The target is 8-oxo-dGTP diphosphatase, an enzyme that breaks down an oxidized nucleotide before it can be built into DNA. The site approached by our binder, a 122-residue nanobody, spans several strands, their neighboring loops and the helix near the end of the target chain.

Target sequence: MKKINVVAAIIQCGEEILCVRRGPSKFNYISERYEFPGGKIEVDETKDNAIIREIKEELHLDIHGPTYFNTVDHQYPDFQITMHSFICLIDHKNITLTEHIDQQWLKIDELNNLDWAAADIPIVQKLQAEYIKG

Starting nanobody: DVQLVESGGGLVQPGGSLRLSCAASGFTFSDYIMGWFRQAPGKEREFIGAINWNGGSTFYAVSEKGRFTISRDNSKNTLYLQMNSLRPEDTAVYYCAALGRIVLNLSAAPYWGQGTLVTVSS

The predicted pose of the binder on its target:
Amino acid sequence: MKKINVVAAIIQCGEEILCVRRGPSKFNYISERYEFPGGKIEVDETKDNAIIREIKEELHLDIHGPTYFNTVDHQYPDFQITMHSFICLIDHKNITLTEHIDQQWLKIDELNNLDWAAADIPIVQKLQAEYIKG
Amino acid sequence: DVQLVESGGGLVQPGGSLRLSCAASGFTFSDYIMGWFRQAPGKEREFIGAINWNGGSTFYAVSEKGRFTISRDNSKNTLYLQMNSLRPEDTAVYYCAALGRIVLNLSAAPYWGQGTLVTVSS
């Protein structure tokens, strides 16, 4: 079973969180689903550097000081994913999608409006739990 | 008991600078996103900006970009606001606030300071 190790960014501008939609994929369970942007960690790359690099590549966005949020282990039919998520505050929404087919900026209580990839659902749930606490 | 105590306010001439401090006690400061607000006479309270719990990222309201800088020192449980190029319109009571654990929540801040007055006048 193939195992992949990825980073994902929870990018906040004000009280809104960036959600991006994947393009078509041969794996129907992630095809055109919403996710948090990110990607694979490269050889000898720290997780912090990986997420900064991926966000620059995928969104043309410079982020600083990403802060670890949680790790999700999820088994898809064709591969296993370990996803390390990071939170980052920004103060503008000027991004360019280079790989994704849609973007939405949503408040925490609106996140359930989207069809999330399964591995991203635990991140959504933890964000909502923390929001209710605070 | 939770306390947020602002200091560093006062009278300053237009074009001047001030650094405000907010000393925190009674809670785990490093667990909270912290922020600054201000309230001018006769106006609603206005959000200035926020900083995440480890100080790594910030969010500023559009109107205050470029002149104000938020920072924090978790070893001293202290939040800071550096204000430059001050204008008479910046005259207000400035408040620090805890804005939620981990996730920014501007609508339900649990802890507030009593405020420090900044007056910008020639």

Every structure and binding outcome here was predicted by computer rather than measured. Residues are numbered sequentially along each chain, with no antibody numbering scheme.

The starting nanobody relied on two loops. CDR2 lay against the target's Thr67, Ile87 and Leu89 and extended to Cys13, Gly14 and Asp91, while CDR3 reached from the target's Gly14 and Glu15 across to Phe69, Glu130 and Tyr131. Lys65, in the nanobody framework, added a salt bridge to target Asp91. Each candidate was built on the current lead, initially this design, and compared with it.

When S57I/T58W/P110W was introduced, the predicted complex was far weaker. In CDR2, Ser57 had rested against target Leu89 and hydrogen-bonded to its backbone, which an isoleucine side chain cannot do. Neighboring Thr58 had only grazed the target's Leu89 and Ile90, as CDR3's Pro110 had grazed target Gly134. The candidate had no reliable placement, so the missing hydroxyl and the two bulky tryptophans all remained suspects.

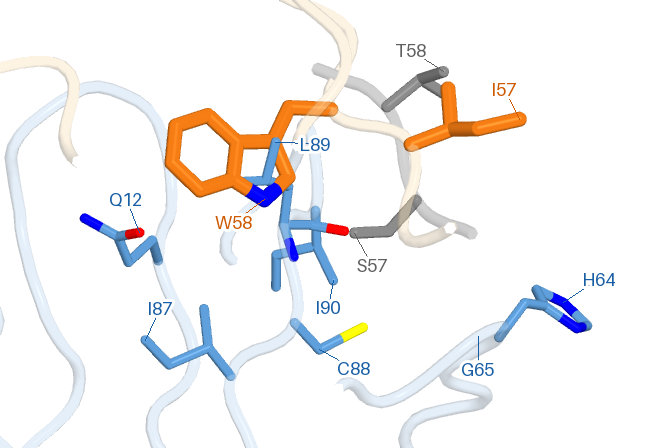
S57I and T58W overlaid on the earlier pose near target Leu89 and Ile90, with old side chains in gray, new ones in orange and target residues in blue. Each close-up shows one of several predicted models, with close polar atoms joined by dashes; a bond that most other predictions lack is treated as absent in the text.

Next, S57L was examined, and modelled binding was greatly diminished. Leucine might seem a natural partner for target Leu89, but it gives up serine's hydrogen bond and needs more room. No convincing complex emerged, suggesting that extra hydrophobic surface could not replace a small polar group here.

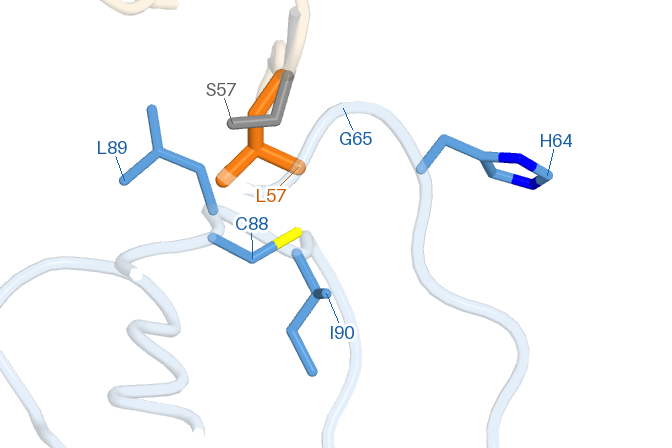
S57L overlaid on the earlier pose, beside target Cys88, Leu89 and Ile90.

G56Y/L104Y/S107H was expected to weaken binding severely. CDR3's Leu104 had sat against target Gly14. CDR2's Gly56 had just brushed the target's His64 and Gly65, and CDR3's Ser107 the target's Glu15 and Tyr131. Three new rings may have crowded these loops, but without a dependable structure none could be singled out.

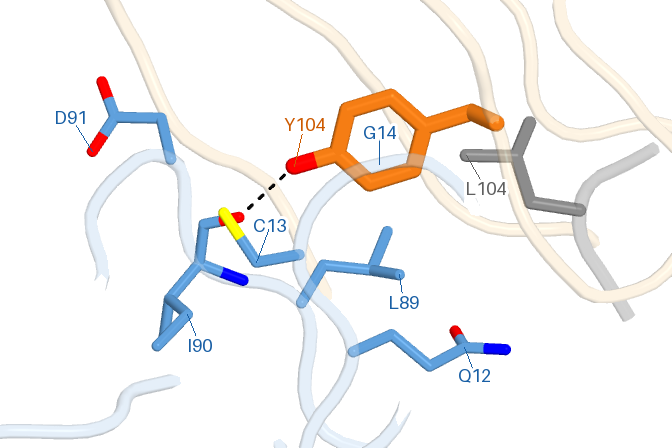
L104Y with the target's Gln12, Cys13, Gly14 and Leu89.

For S57D, predicted binding was much lower, and the nanobody's position became uncertain. Aspartate is polar, but it is larger than serine, carries a charge and normally cannot donate a hydrogen bond from its side chain. Polarity alone was apparently not enough beside the backbone of target Leu89.

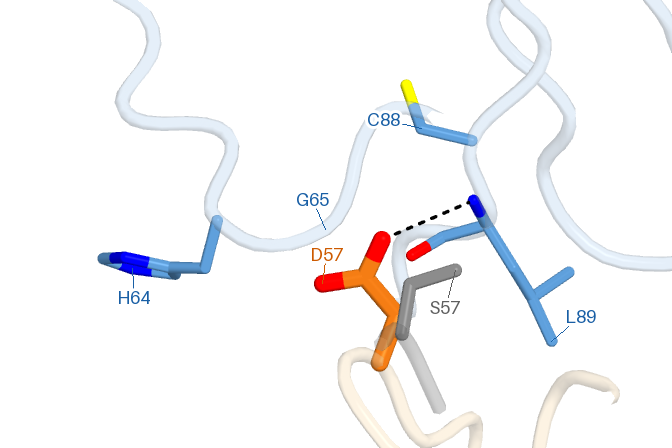
S57D with the target's His64, Gly65, Cys88 and Leu89.

Taken as a set, N52K/T58V/L106N appeared to disfavor binding strongly in the model. CDR2's Asn52 had hydrogen-bonded to target Thr67 and leaned on Leu89, an arrangement a long, charged lysine would probably struggle to copy. In CDR3, Leu106 had lain against target Glu15 and bonded to it through its own backbone. Either change, or the loss of the nanobody's Thr58 hydroxyl, could have mattered, and no trustworthy complex was available to decide.

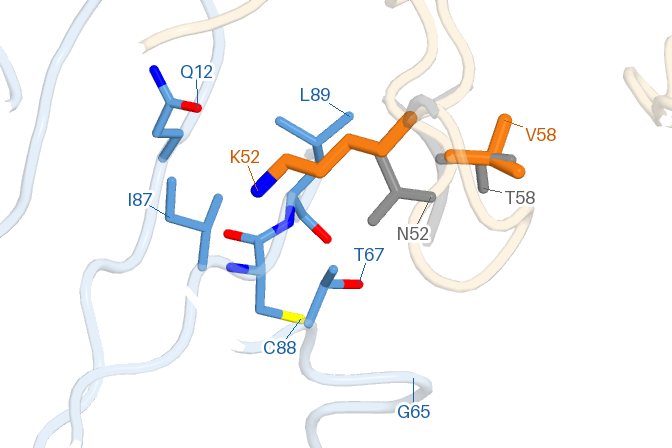
N52K and T58V overlaid on the earlier pose, near target Gly65, Thr67 and Leu89.

When F59Y/P110L was introduced, the predicted complex was tighter, and this candidate became the current lead. In CDR2, Tyr59 kept phenylalanine's contacts with the target's Cys13, Gly14 and Asp91. In CDR3, Leu110 settled against target Gly134, which proline had hardly reached, and the nanobody's Arg101 gained a backbone-to-backbone hydrogen bond with that same residue. Replacing a rigid proline may have helped the loop meet the end of the target chain, although neither change was tried alone.

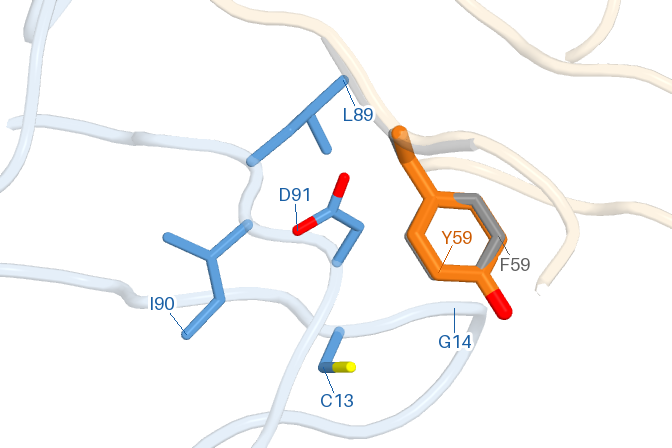
F59Y with the target's Cys13, Gly14 and Asp91.

G100D was examined on this new background, and computed binding was sharply diminished. CDR3's Gly100 had made only glancing contact with target Gly134, and the aspartate version could not be placed with confidence. A side chain may not fit here, or the loop may need a backbone shape that glycine adopts most easily.

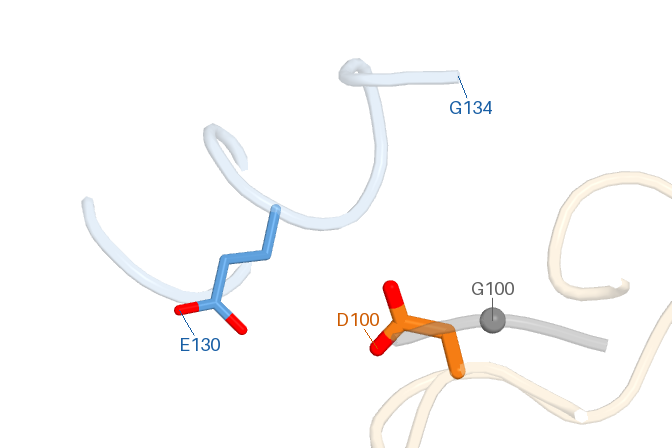
G100D with the target's Glu130 and Gly134.

Y59T/L104N was expected to weaken binding substantially. Threonine is too short to reproduce the ring that Tyr59 spread across the target's Cys13, Gly14 and Asp91. The lead's Leu104 touched target Gly14 and made a backbone hydrogen bond to Gln12; asparagine could in principle keep that bond, but offers less nonpolar surface. The binding mode was unresolved, though lost packing on this target loop was a plausible cause.

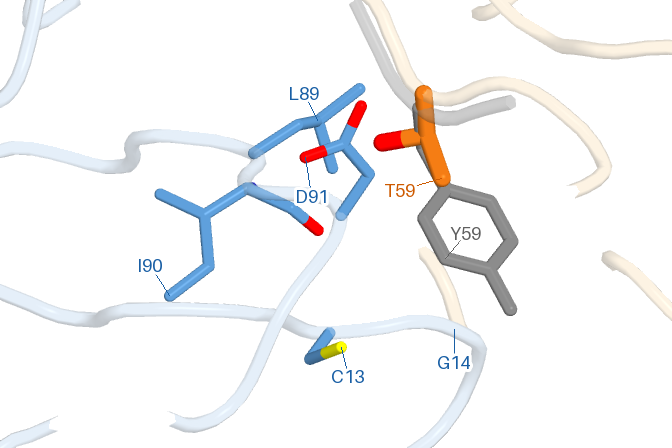
Y59T overlaid on the earlier pose, beside target Cys13, Gly14 and Asp91.

For G56Q/N105L, modelled binding was far lower, with no well-defined complex. Glutamine added a side chain where Gly56 had skimmed the target's His64 and Gly65. Leucine replaced CDR3's Asn105, which had rested on target Tyr131, with a similar shape lacking the polar amide. The cost could have come from either position.

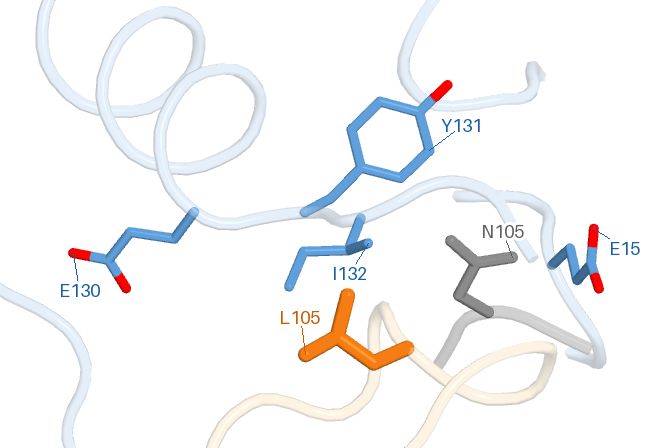
N105L with the target's Glu15, Glu130 and Tyr131.

Taken together, I51V/G100K appeared to disfavor predicted binding heavily. CDR2's Ile51 had scarcely met target Leu89, and valine shortens it by just one carbon. Lysine in place of Gly100, near target Gly134, was the more drastic change. No reliable structure resulted, but the outcome echoed G100D with the opposite charge, consistent with a need for glycine itself, though valine could have contributed.

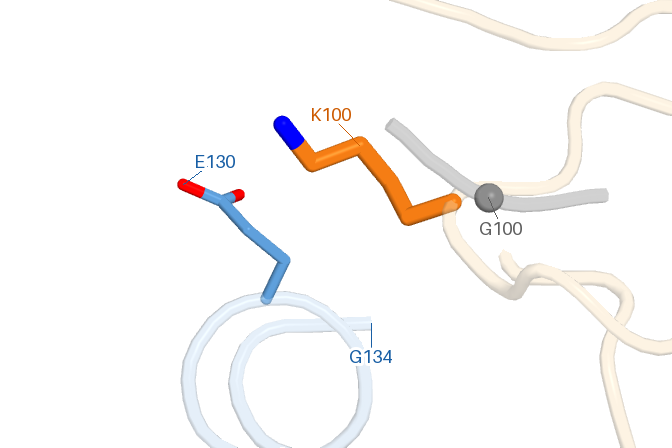
G100K overlaid on the earlier pose, near target Glu130 and Gly134.

When S57F was introduced, the computed complex was much weaker and its geometry uncertain. Phenylalanine removed the hydroxyl and put a large ring where serine had bonded to the backbone of target Leu89. Aliphatic, acidic and aromatic replacements had now each fared badly alone, pointing to serine's particular combination of size and hydrogen bonding.

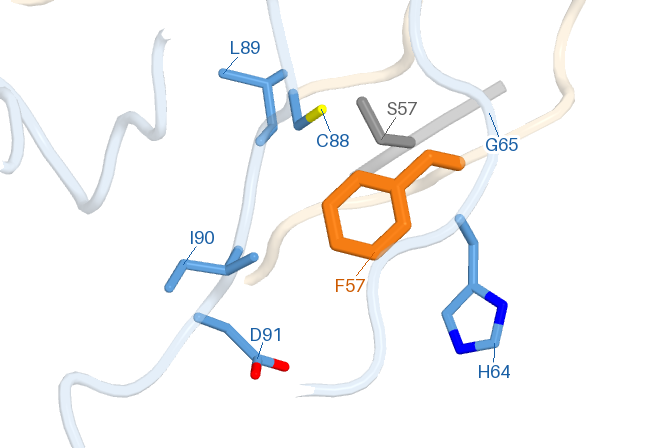
S57F with the target's His64, Gly65, Leu89 and Ile90.

The next candidate carried I51P/N52D/W53A, and predicted binding was greatly diminished. Proline could have distorted the start of CDR2 near target Leu89. Aspartate changed the charge and bonding options of Asn52, a partner of target Thr67, while alanine removed the Trp53 ring that lay on the target's Thr67 and Ile87. With no credible placement, these effects could not be separated.

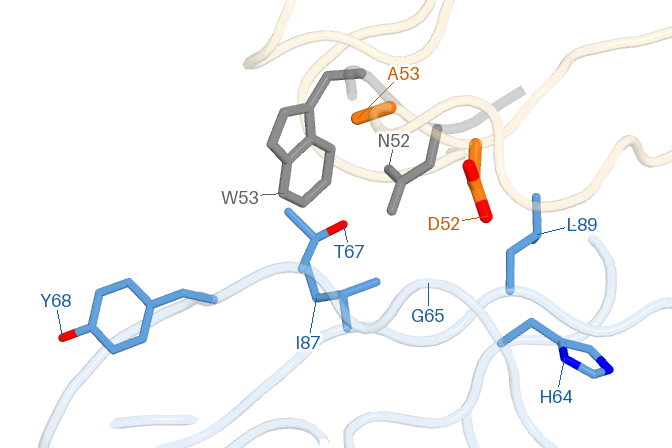
N52D and W53A with the target's Thr67, Ile87 and Leu89.

S57Y/L104W/N105S was expected to weaken binding drastically. Tyrosine has a hydroxyl, but holds it much farther out than Ser57 did, probably too far for the same bond to target Leu89. In CDR3, tryptophan added bulk by target Gly14, and serine shortened the side chain that met target Tyr131. The new contacts could not be established, although earlier candidates suggested that losing Ser57 might have been enough.

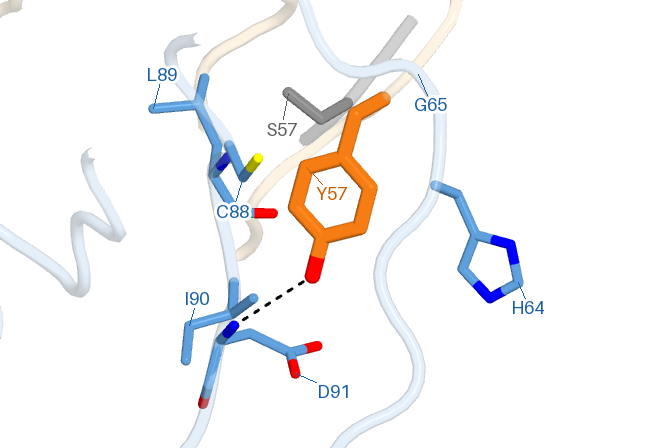
S57Y with the target's His64, Gly65, Leu89 and Asp91.

For G100S, predicted binding was far lower. Serine made no consistent contact with the target, where glycine had lightly touched Gly134, and the nanobody's Leu110 lost its packing on that target residue. Even a small, neutral side chain thus seemed to disturb another part of CDR3, supporting the idea that Gly100 helps set the loop's shape.

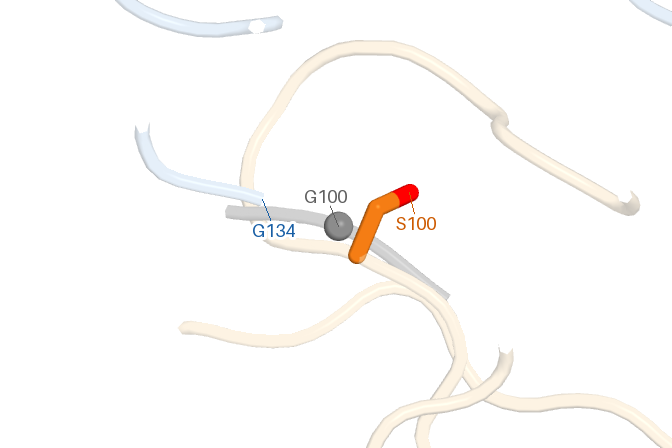
G100S with the target's Gly134.

Taken on its own, W53Q appeared to favor binding in the model, and it joined F59Y/P110L in the current lead. Tryptophan had covered the target's Thr67 and Ile87, whereas glutamine only brushed Thr67. Its CDR2 neighbors found a new partner: Asn54 let go of target Thr67, and both Asn52 and Asn54 gained hydrogen bonds to the backbone of target Gly65. Removing the large ring may have let the loop settle into polar contacts worth more than the lost packing.

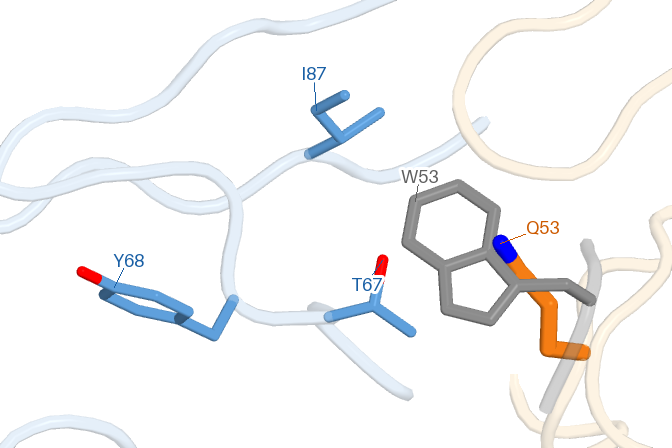
W53Q with the target's Thr67, Tyr68 and Ile87.

When T58R/I102M/L110I was introduced, the predicted complex was far tighter, and all three changes were kept. In CDR3, Met102 retained isoleucine's contacts with the target's Phe69 and Glu130 and also reached Lys126. The adjacent Val103 traded target Ile108 for Phe69. Arg58, like threonine, only skirted the target's Leu89, Ile90 and Asp91, and Ile110 stayed against target Gly134. Flexible, unbranched methionine may fit better between strand and helix, and arginine's charge may suit the nearby aspartate, but no single change could be credited.

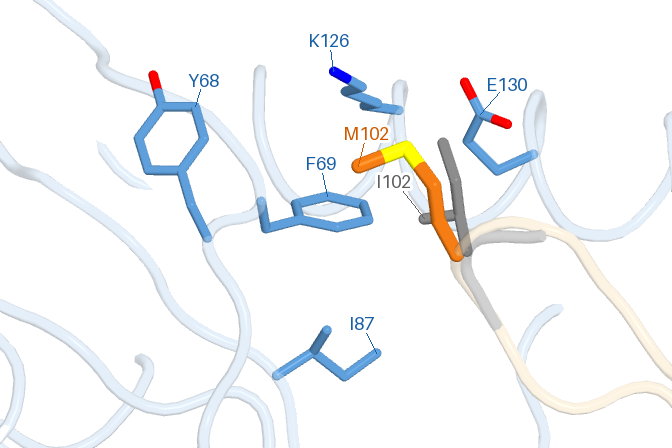
I102M with the target's Phe69, Lys126 and Glu130.

That candidate was the best overall. It differed from the start by W53Q/T58R/F59Y/I102M/P110I, with far better predicted binding and a confidently modelled interface.

Final nanobody: DVQLVESGGGLVQPGGSLRLSCAASGFTFSDYIMGWFRQAPGKEREFIGAINQNGGSRYYAVSEKGRFTISRDNSKNTLYLQMNSLRPEDTAVYYCAALGRMVLNLSAAIYWGQGTLVTVSS

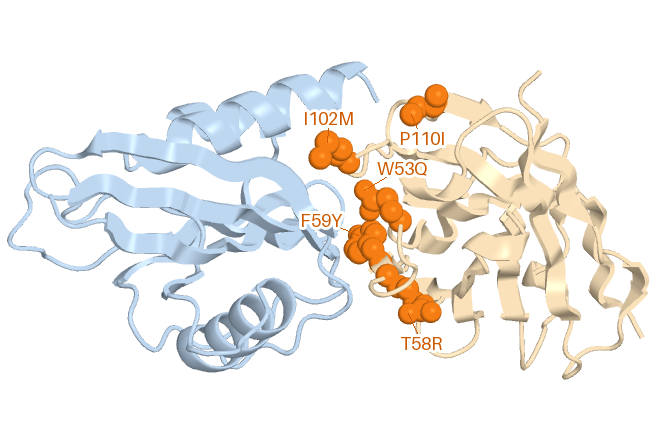
The final complex, with the target in pale blue, the nanobody in pale orange and side chains that differ from the start as orange spheres.

For this target, the predictions favor a CDR2 whose compact polar side chains bond to exposed backbone: Asn52 and Asn54 to target Gly65, and Ser57 to target Leu89. They prefer glutamine to tryptophan at nanobody position 53, and every lead kept an aromatic ring at 59 against the target's Cys13, Gly14 and Asp91, with framework Lys65 also engaging Asp91 in the final complex.

In CDR3, the favored arrangement is largely nonpolar, with Met102 and Val103 on target Phe69, Leu104 and Leu106 along the target's Gln12 to Glu15 stretch, and leucine or isoleucine at 110 against target Gly134. Hydrogen bonds from Asn105 to target Tyr131 and from the Arg101 backbone to target Gly134 complete it. The clearest things to avoid are replacing the nanobody's Ser57 with anything larger and giving Gly100 a side chain. Changes at its Ile51, Asn52, Gly56 and positions 104 to 107 also deserve caution, though these were tried only in combination.